Scientist: The target is a bacterial type II toxin-antitoxin system toxin of the RelE/ParE family: MATVEITQKALADLERLFDFIAAENPRKAREQILSVRKAFELLADHPLLGRPAEKGRRELILSRGRYGYIAKYRWLPAEDIVLILAVRHQLEAGYAGE

The starting antibody Fv, numbered sequentially along each chain, is: VH: QVQLVQSGAEVKKPGASVKVSCKASGYTLSFRSVNWMRQAPGQGLEWMGWINPFLRFTKYADKFQGRVTFTLDTSISTAYMELSRLRSDDTAVYYCARNDTDVKAFDYWGQGTLVTVSS VL: DVVMTQSPLSLPVTLGQPASISCRSSQSDTDPDYNNSVHWYLQKPGQSPQLLIYKNRKRASGVPDRFSGSGSGTDFTLKISRVEAEDVGVYYCMQYDFEPETFGQGTKLEIK

The predicted pose of the binder on its target:
């Protein structure tokens, strides 16, 4: 089981996204938080779960629905660390990442 | 309006511990990380790490790993920094700060807590 | 750790004159995860630091337009077009691309 670590950038990304949802629906924000924590637990057990991306990174969908989030992460097998590098809104990724 | 209010100045002896509080108002502390910095007299700023109790992540700068502990009491919107095994070179003003979610900068700072370590 | 080198460390300025502060990063700019940008903070005498400029050139709320920032790669600059008495304090640049986040040594601006 790997240790999941998060960068300052990815942390700020998540906080921004949760603040956005919480402004309209605090209960929905809490549900999204739990979904994200469960996704990170899955990565701890299955570091290669996300699809491959550029430069040895991987991407994992953190939550479903119209407000889905995607994490970019890196598996560091020597350290047994999954490093969360960034998080984006799924709609942003579909257009901005291209 | 966002406000971070820290506990008062403390004088400690070498080998003791100190616990600095940082009470937040004007936003929900449980969704935001709290960052800790310090500034020795006449010196620049030094980042110590952060806590996000909401996502269950804590990060300590390597220099402080093993001596510092960040905690949070969400019921009173208060973050804590505890530094143990104090030395004279730990004399500094300690700051808490909020991380801005859009720009990843420290947009609001506490007023600072002077910790003096002397025999 | 990424070292941020500020210049000058002491900056006496005549009231009403321009001022310029440099900040240089020791980091490589070839990593695709780098922003290649800095934040600037001002610490006025007896106060805690306050955010002044973010992402090289964007002014924080309430910051006068006489403050501007620029730069790219590893070299960054903060400029004050006309220094006023309230601008006295220590200016810090900060990189946030790599942990630990690191500050420059500070530039103390004084009115001569």
């Amino acid at each position: 089981m790997a240790t999941v670590e998060i960068t300052q950038k990815a942390l700020a990304d998540l906080e921004r996204l949760f603040d956005f949802i919480a402004a309209e629906n605090p209960r929905k924000a809490r549900e999204q938080i739990l979904s994200v924590r469960k996704a990170f637990e899955l990565l701890a057990d299955h570091p290669l779960l996300g699809r491959p991306a550029e430069k040895g990174r991987r991407e994992l969908i953190l939550s479903r629905g119209r407000y889905g989030y995607i994490a970019k992460y890196r598996w560091l097998p020597a350290e047994d660390i999954v490093l969360i590098l960034a998080v984006r809104h799924q709609l942003e990724a579909g257009y901005a990442g291209e | 309006q966002v406000q971070l209010v820290q506990s008062g100045a403390e004088v400690k002896k070498p080998g003791a511990s100190v616990k600095v509080s940082c009470k937040a108002s004007g936003y929900t502390l449980s969704f935001r990380s709290v960052n800790w910095m310090r500034q020795a007299p006449g010196q620049g700023l030094e980042w110590m790490g952060w806590i996000n109790p909401f996502l269950r992540f804590t990060k300590y700068a390597d220099k402080f790993q093993g001596r510092v502990t960040f905690t949070l009491d969400t019921s009173i919107s208060t973050a804590y920094m505890e530094l143990s095994r104090l030395r004279s070179d730990d004399t500094a003003v300690y700051y808490c700060a909020r991380n801005d979610t859009d720009v990843k900068a420290f947009d609001y700072w506490g007023q600072g807590t002077l910790v003096t370590v002397s025999s | 750790d990424v070292v941020m080198t500020q210049s000058p460390l002491s900056l006496p300025v005549t009231l009403g004159q321009p001022a310029s502060i440099s900040c240089r990063s020791s980091q490589s700019d070839t990593d695709p995860d780098y922003n290649n940008s800095v934040h600037w903070y001002l610490q006025k005498p007896g106060q805690s630091p306050q955010l002044l400029i973010y992402k090289n050139r964007k002014r924080a709320s309430g910051v006068p337009d006489r403050f501007s920032g620029s730069g790219s790669g590893t070299d960054f600059t903060l400029k004050i077009s006309r220094v006023e008495a309230e601008d006295v304090g220590v200016y810090y640049c900060m990189q946030y691309d790599f942990e630990p986040e690191t500050f420059g040594q500070g530039t103390k601006l004084e009115i001569k």

All structures and outcomes here are computed predictions, with nothing measured in a lab.

The first candidate has S to T at position H:33, L to R at H:55 and T to A at H:101, where H: and L: mark the binder's heavy and light chains and target residues go unprefixed. Is binding lost?

Colleague: Yes, predicted binding declines. Neither design docks convincingly, so contacts cannot explain why. The start remains our reference, the best design so far.

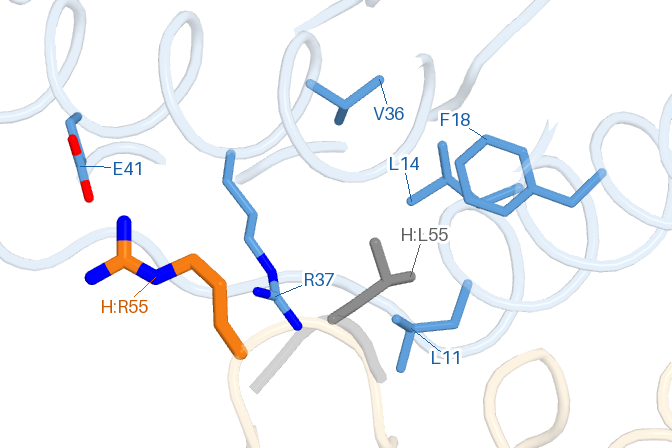
L to R at H:55 near target L11, F18 and R37, with the old side chain gray, the new orange and target residues blue. Only one of the repeated predictions is pictured each time, with dashes for its possible hydrogen bonds; the text follows the consensus of the predictions, so the two can differ.

Scientist: Rank S to E at position H:30 plus F to E at H:31 against the reference. Which binds more strongly?

Colleague: The candidate is predicted to be far stronger and becomes the reference. It docks confidently, yet H:E30 makes no consistent contact and H:E31 only grazes E15, so direct contacts leave the gain unexplained.

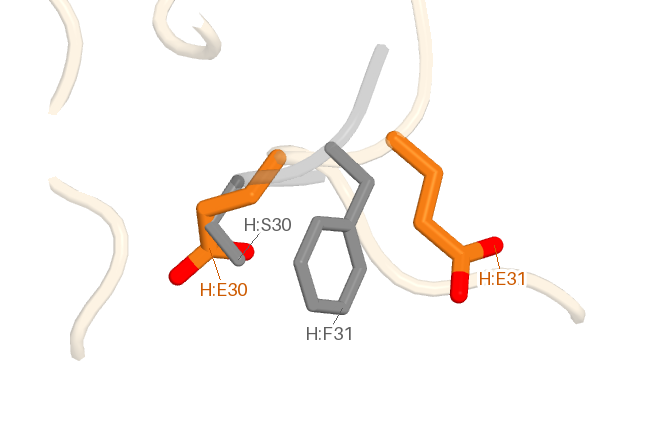
S to E at H:30 and F to E at H:31, with the earlier binder overlaid on the new pose.

Scientist: Consider N to L at position H:52, R to S at H:56 and Y to L at L:96. H:N52 touches L11 and hydrogen-bonds to E15, H:R56 sits near the similarly charged R37, and L:Y96 rests on Q8 and K9. If I order this, should I expect better or worse binding?

Colleague: Far worse, with no reliable placement predicted. Leucine cannot keep the hydrogen bond to E15, which may contribute.

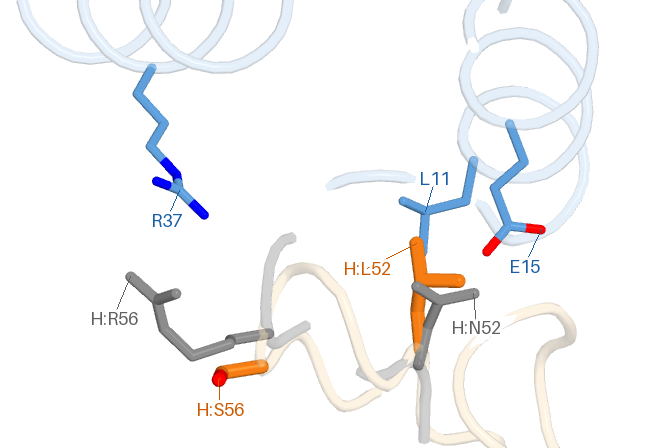
N to L at H:52 and R to S at H:56, overlaid near target L11, E15 and R37.

Scientist: Is binding lost with N to G at position H:52 and F to H at H:57? The asparagine meets L11 and E15; the phenylalanine lies against I6, L11 and F40.

Colleague: Yes, modelled binding declines. H:G52 only brushes L11 and H:H57 keeps just I6. Although H:S33 gains a hydrogen bond to Q8, the reduced packing and missing E15 bond probably outweigh it.

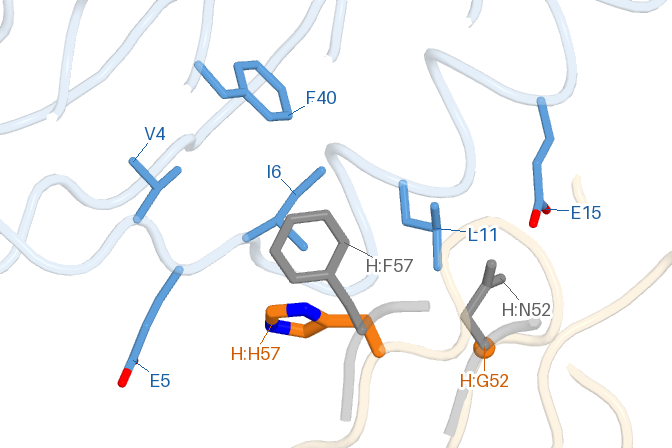
N to G at H:52 and F to H at H:57, near target I6, L11, E15 and F40.

Scientist: Rank D to W at position L:29 plus Y to D at L:34 against the reference. L:D29 forms salt bridges with K55 and R57, and L:Y34 leans on R57.

Colleague: The reference is predicted to bind more strongly. Neither replacement holds a contact, and L:D31 and L:D33 lose some of theirs. This basic patch seems to need precisely placed acids.

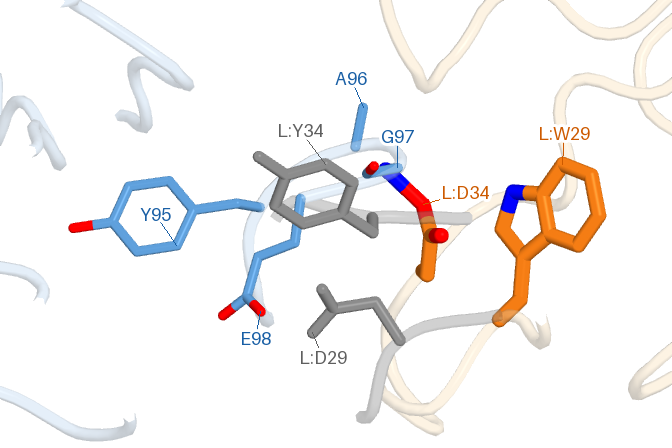
D to W at L:29 and Y to D at L:34, overlaid on the new pose near target Y95 through E98.

Scientist: I might order F to M at position H:57, D to G at L:31 and Y to R at L:96. H:F57 covers I6, L11 and F40, L:D31 pairs with R57 and K72, and L:Y96 meets Q8 and K9. Better or worse?

Colleague: Far worse in the prediction, with no dependable pose. Removing an acid and adding arginine near basic target residues plausibly spoils the charge match.

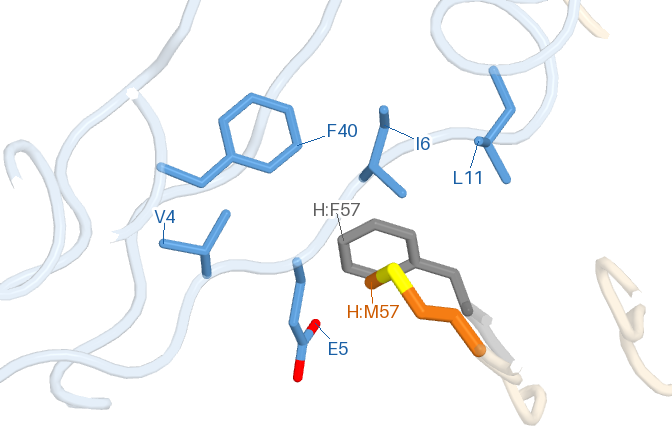
F to M at H:57, overlaid near target I6, L11 and F40.

Scientist: Take R to G at position H:56, T to P at H:101 and K to E at H:104. H:R56 neighbors R37, H:T101 touches A12 and E15, and H:K104 touches A12 and pairs with D13. Is binding lost?

Colleague: No, predicted binding improves, making this the reference. H:G56 has no lasting contact, H:P101 keeps the packing and adds a backbone hydrogen bond to R16, and H:E104 forms a salt bridge with R16 despite nearby D13. Engaging R16 and relieving repulsion at R37 may both help.

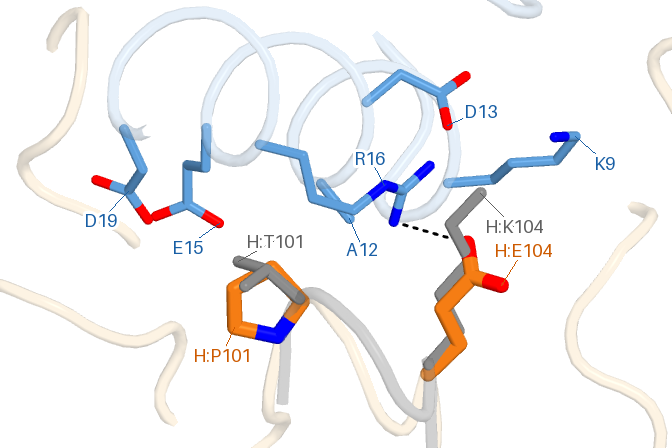
T to P at H:101 and K to E at H:104, near target A12, D13, E15 and R16.

Scientist: How do P to R at position H:101, D to Q at H:102 and Y to S at L:96 together rank against the reference? The proline contacts A12, E15 and R16, the aspartate R16, and the tyrosine Q8 and K9.

Colleague: The candidate appears stronger in the model and becomes the reference. H:R101 retains the proline's contacts and adds salt bridges to E15 and D19, H:Q102 still touches R16, and L:S96 only skims K9. Arginine reaching two acids one helical turn apart is a likely reason, though no mutation is isolated.

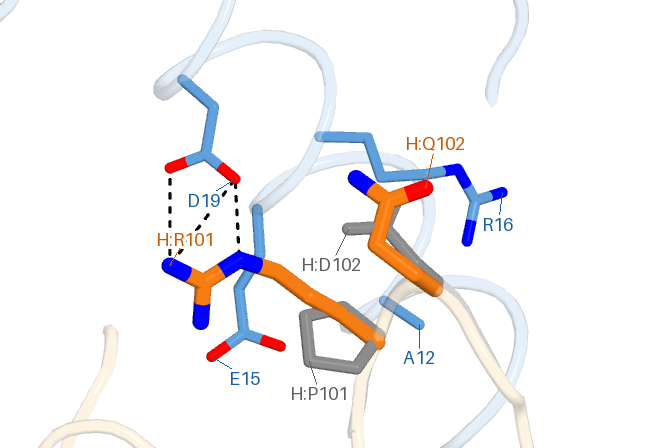
P to R at H:101 and D to Q at H:102, near target A12, E15, R16 and D19.

Scientist: Suppose I order F to L at position H:54 with N to I at H:99. H:F54 nestles among L11, L14, E15, F18 and I33, while H:N99 touches Q8. Better or worse?

Colleague: Worse; computed binding drops. H:L54 reaches only F18. H:I99 still meets Q8, but H:S33 loses its hydrogen bond there, and H:L55 leaves V36 and R37. Leucine may underfill the ring's space.

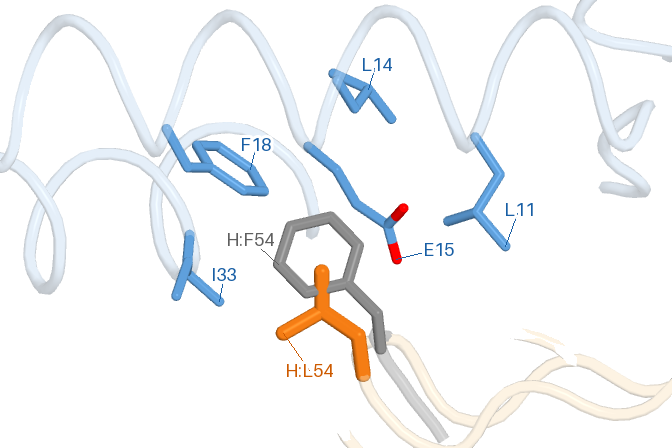
F to L at H:54, near target L11, L14, E15, F18 and I33.

Scientist: Is binding lost with N to I at position H:99, beside Q8, plus P to E at L:32, which has no regular partner?

Colleague: Yes, it is predicted to decline, although L:E32 gains a salt bridge to R88 and H:I99 still touches Q8. The same H:S33 and H:L55 contacts disappear. Isoleucine may disturb the polar surroundings of Q8.

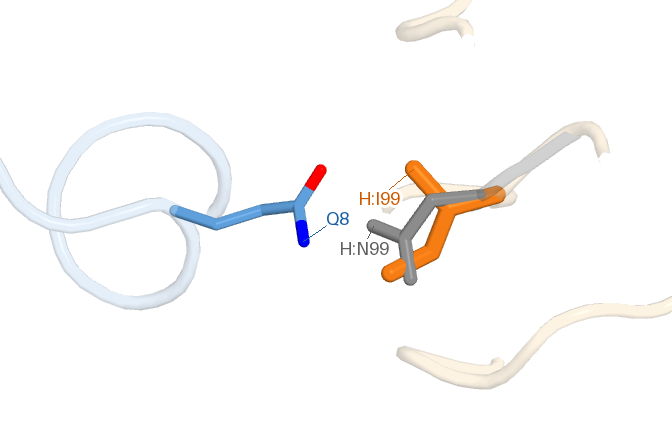
N to I at H:99, near target Q8.

Scientist: Rank F to I at position H:54 plus D to N at L:33 against the reference. H:F54 fills the patch around L14 and F18, while L:D33 pairs with K72 and R88.

Colleague: The reference is expected to bind more strongly. H:I54 touches only E15 and F18. L:N33 keeps a backbone hydrogen bond to K9 and hydrogen-bonds to R88, but both salt bridges vanish. Reduced packing and lost charge could each matter.

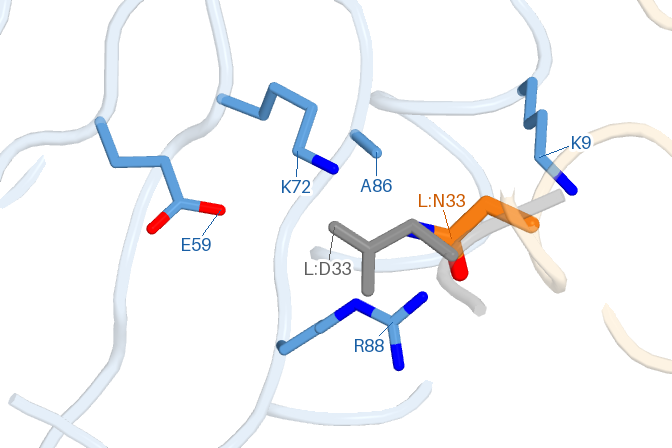
D to N at L:33, near target K9, K72 and R88.

Scientist: I'm deciding whether to order N to I at position H:99 plus E to Y at L:101. Both original residues contact Q8, the glutamate through a hydrogen bond. Does it bind better or worse?

Colleague: Worse; predicted binding drops. Both Q8 contacts survive. H:F57 gains L11, and L:S28 and L:T30 gain hydrogen bonds to K55 and E54, while H:L55 leaves V36 and L:D31 loses its packing against K72. These mixed shifts give no clear explanation. H:I99 is again suspect, but has not appeared alone.

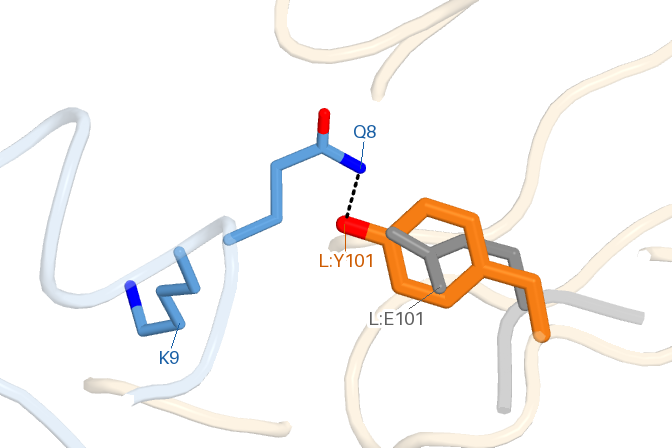
E to Y at L:101, near target Q8 and K9.

Scientist: Is binding lost on combining F to L at position H:54, N to I at H:99 and P to E at L:32? The originals touch the F18 patch, Q8 and nothing consistently, respectively.

Colleague: Yes, modelled binding falls sharply. H:L54 trades the packing for a backbone hydrogen bond to R37, H:I99 stays on Q8, and L:E32 finds no partner. H:S33, H:W50 and H:L55 also lose contacts, suggesting a broader loosening.

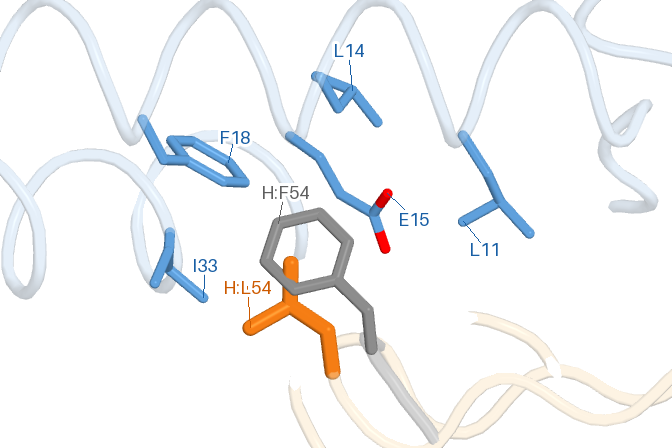
F to L at H:54, near target L11, L14, F18 and I33.

Scientist: Rank E to Q at position H:104 plus Y to G at L:34 against the reference. H:E104 pairs with R16, and L:Y34 lies against K9 and R57.

Colleague: The reference is predicted to be far stronger. H:Q104 makes only glancing contacts and L:G34 no steady ones. L:D97 gains a salt bridge to K9, but those from L:D29 to K55 and L:D31 to R57 break. The tyrosine may help position that acidic loop.

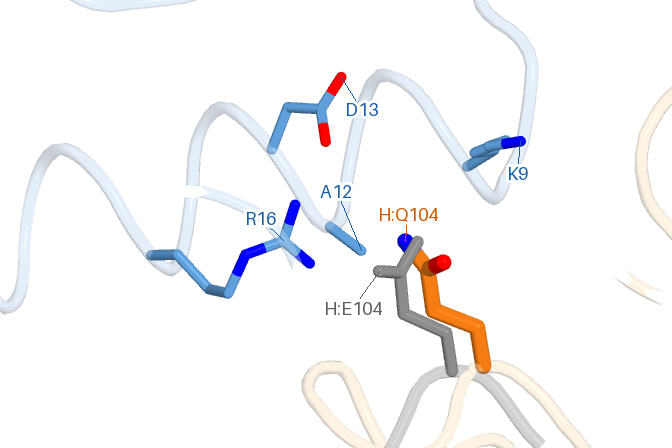
E to Q at H:104, near target K9, A12, D13 and R16.

Scientist: I'm weighing an order for S to A at position H:33, N to F at H:52 and F to L at H:57. The serine hydrogen-bonds to Q8, the asparagine contacts L11 and E15, and the phenylalanine covers I6 and F40. Better or worse?

Colleague: Far worse by prediction, and the placement becomes uncertain. Losing two hydrogen-bonding side chains and crowding H:52 are plausible causes.

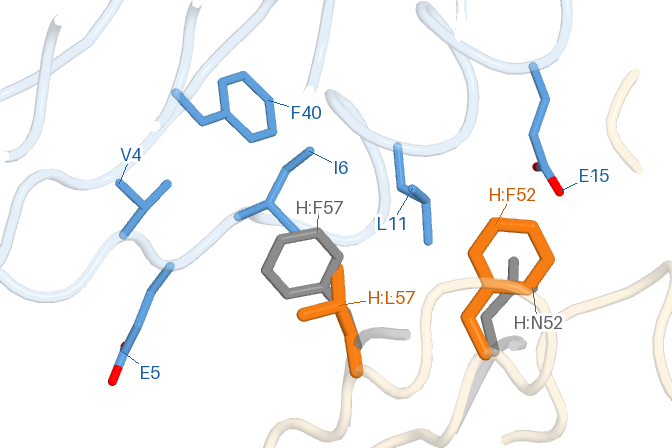
N to F at H:52 and F to L at H:57, overlaid near target I6, L11, E15 and F40.

Scientist: Which design is best overall?

Colleague: The one carrying H:E30, H:E31, H:G56, H:R101, H:Q102, H:E104 and L:S96, predicted to bind far better than the start: VH: QVQLVQSGAEVKKPGASVKVSCKASGYTLEERSVNWMRQAPGQGLEWMGWINPFLGFTKYADKFQGRVTFTLDTSISTAYMELSRLRSDDTAVYYCARNDRQVEAFDYWGQGTLVTVSS VL: DVVMTQSPLSLPVTLGQPASISCRSSQSDTDPDYNNSVHWYLQKPGQSPQLLIYKNRKRASGVPDRFSGSGSGTDFTLKISRVEAEDVGVYYCMQSDFEPETFGQGTKLEIK

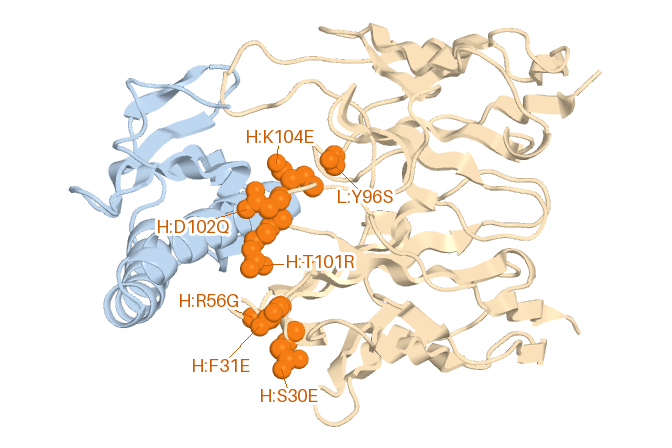
The final complex, with the target pale blue, the binder pale orange and side chains differing from the start as orange spheres.

Scientist: What does this target want from a binder?

Colleague: The predictions favor aromatic rings at H:50, H:54 and H:57, alongside H:L55, over the hydrophobic surface that includes I6, L11, F18, I33 and F40. Around Q8 they favor polar H:S33, H:N35, H:N99 and L:E101, with H:N52 bonding to E15 farther along the helix.

They also favor locally matched charges: H:R101 for E15 and D19, H:E104 for R16, and aspartates at L:29, L:31 and L:33, beside L:Y34, for K55, R57, K72 and R88.

Because the mutations come in groups, these preferences are inferences. The predictions argue against shrinking the interface phenylalanines, putting hydrophobic residues at H:52 or H:99, or stripping acids from the light-chain loop.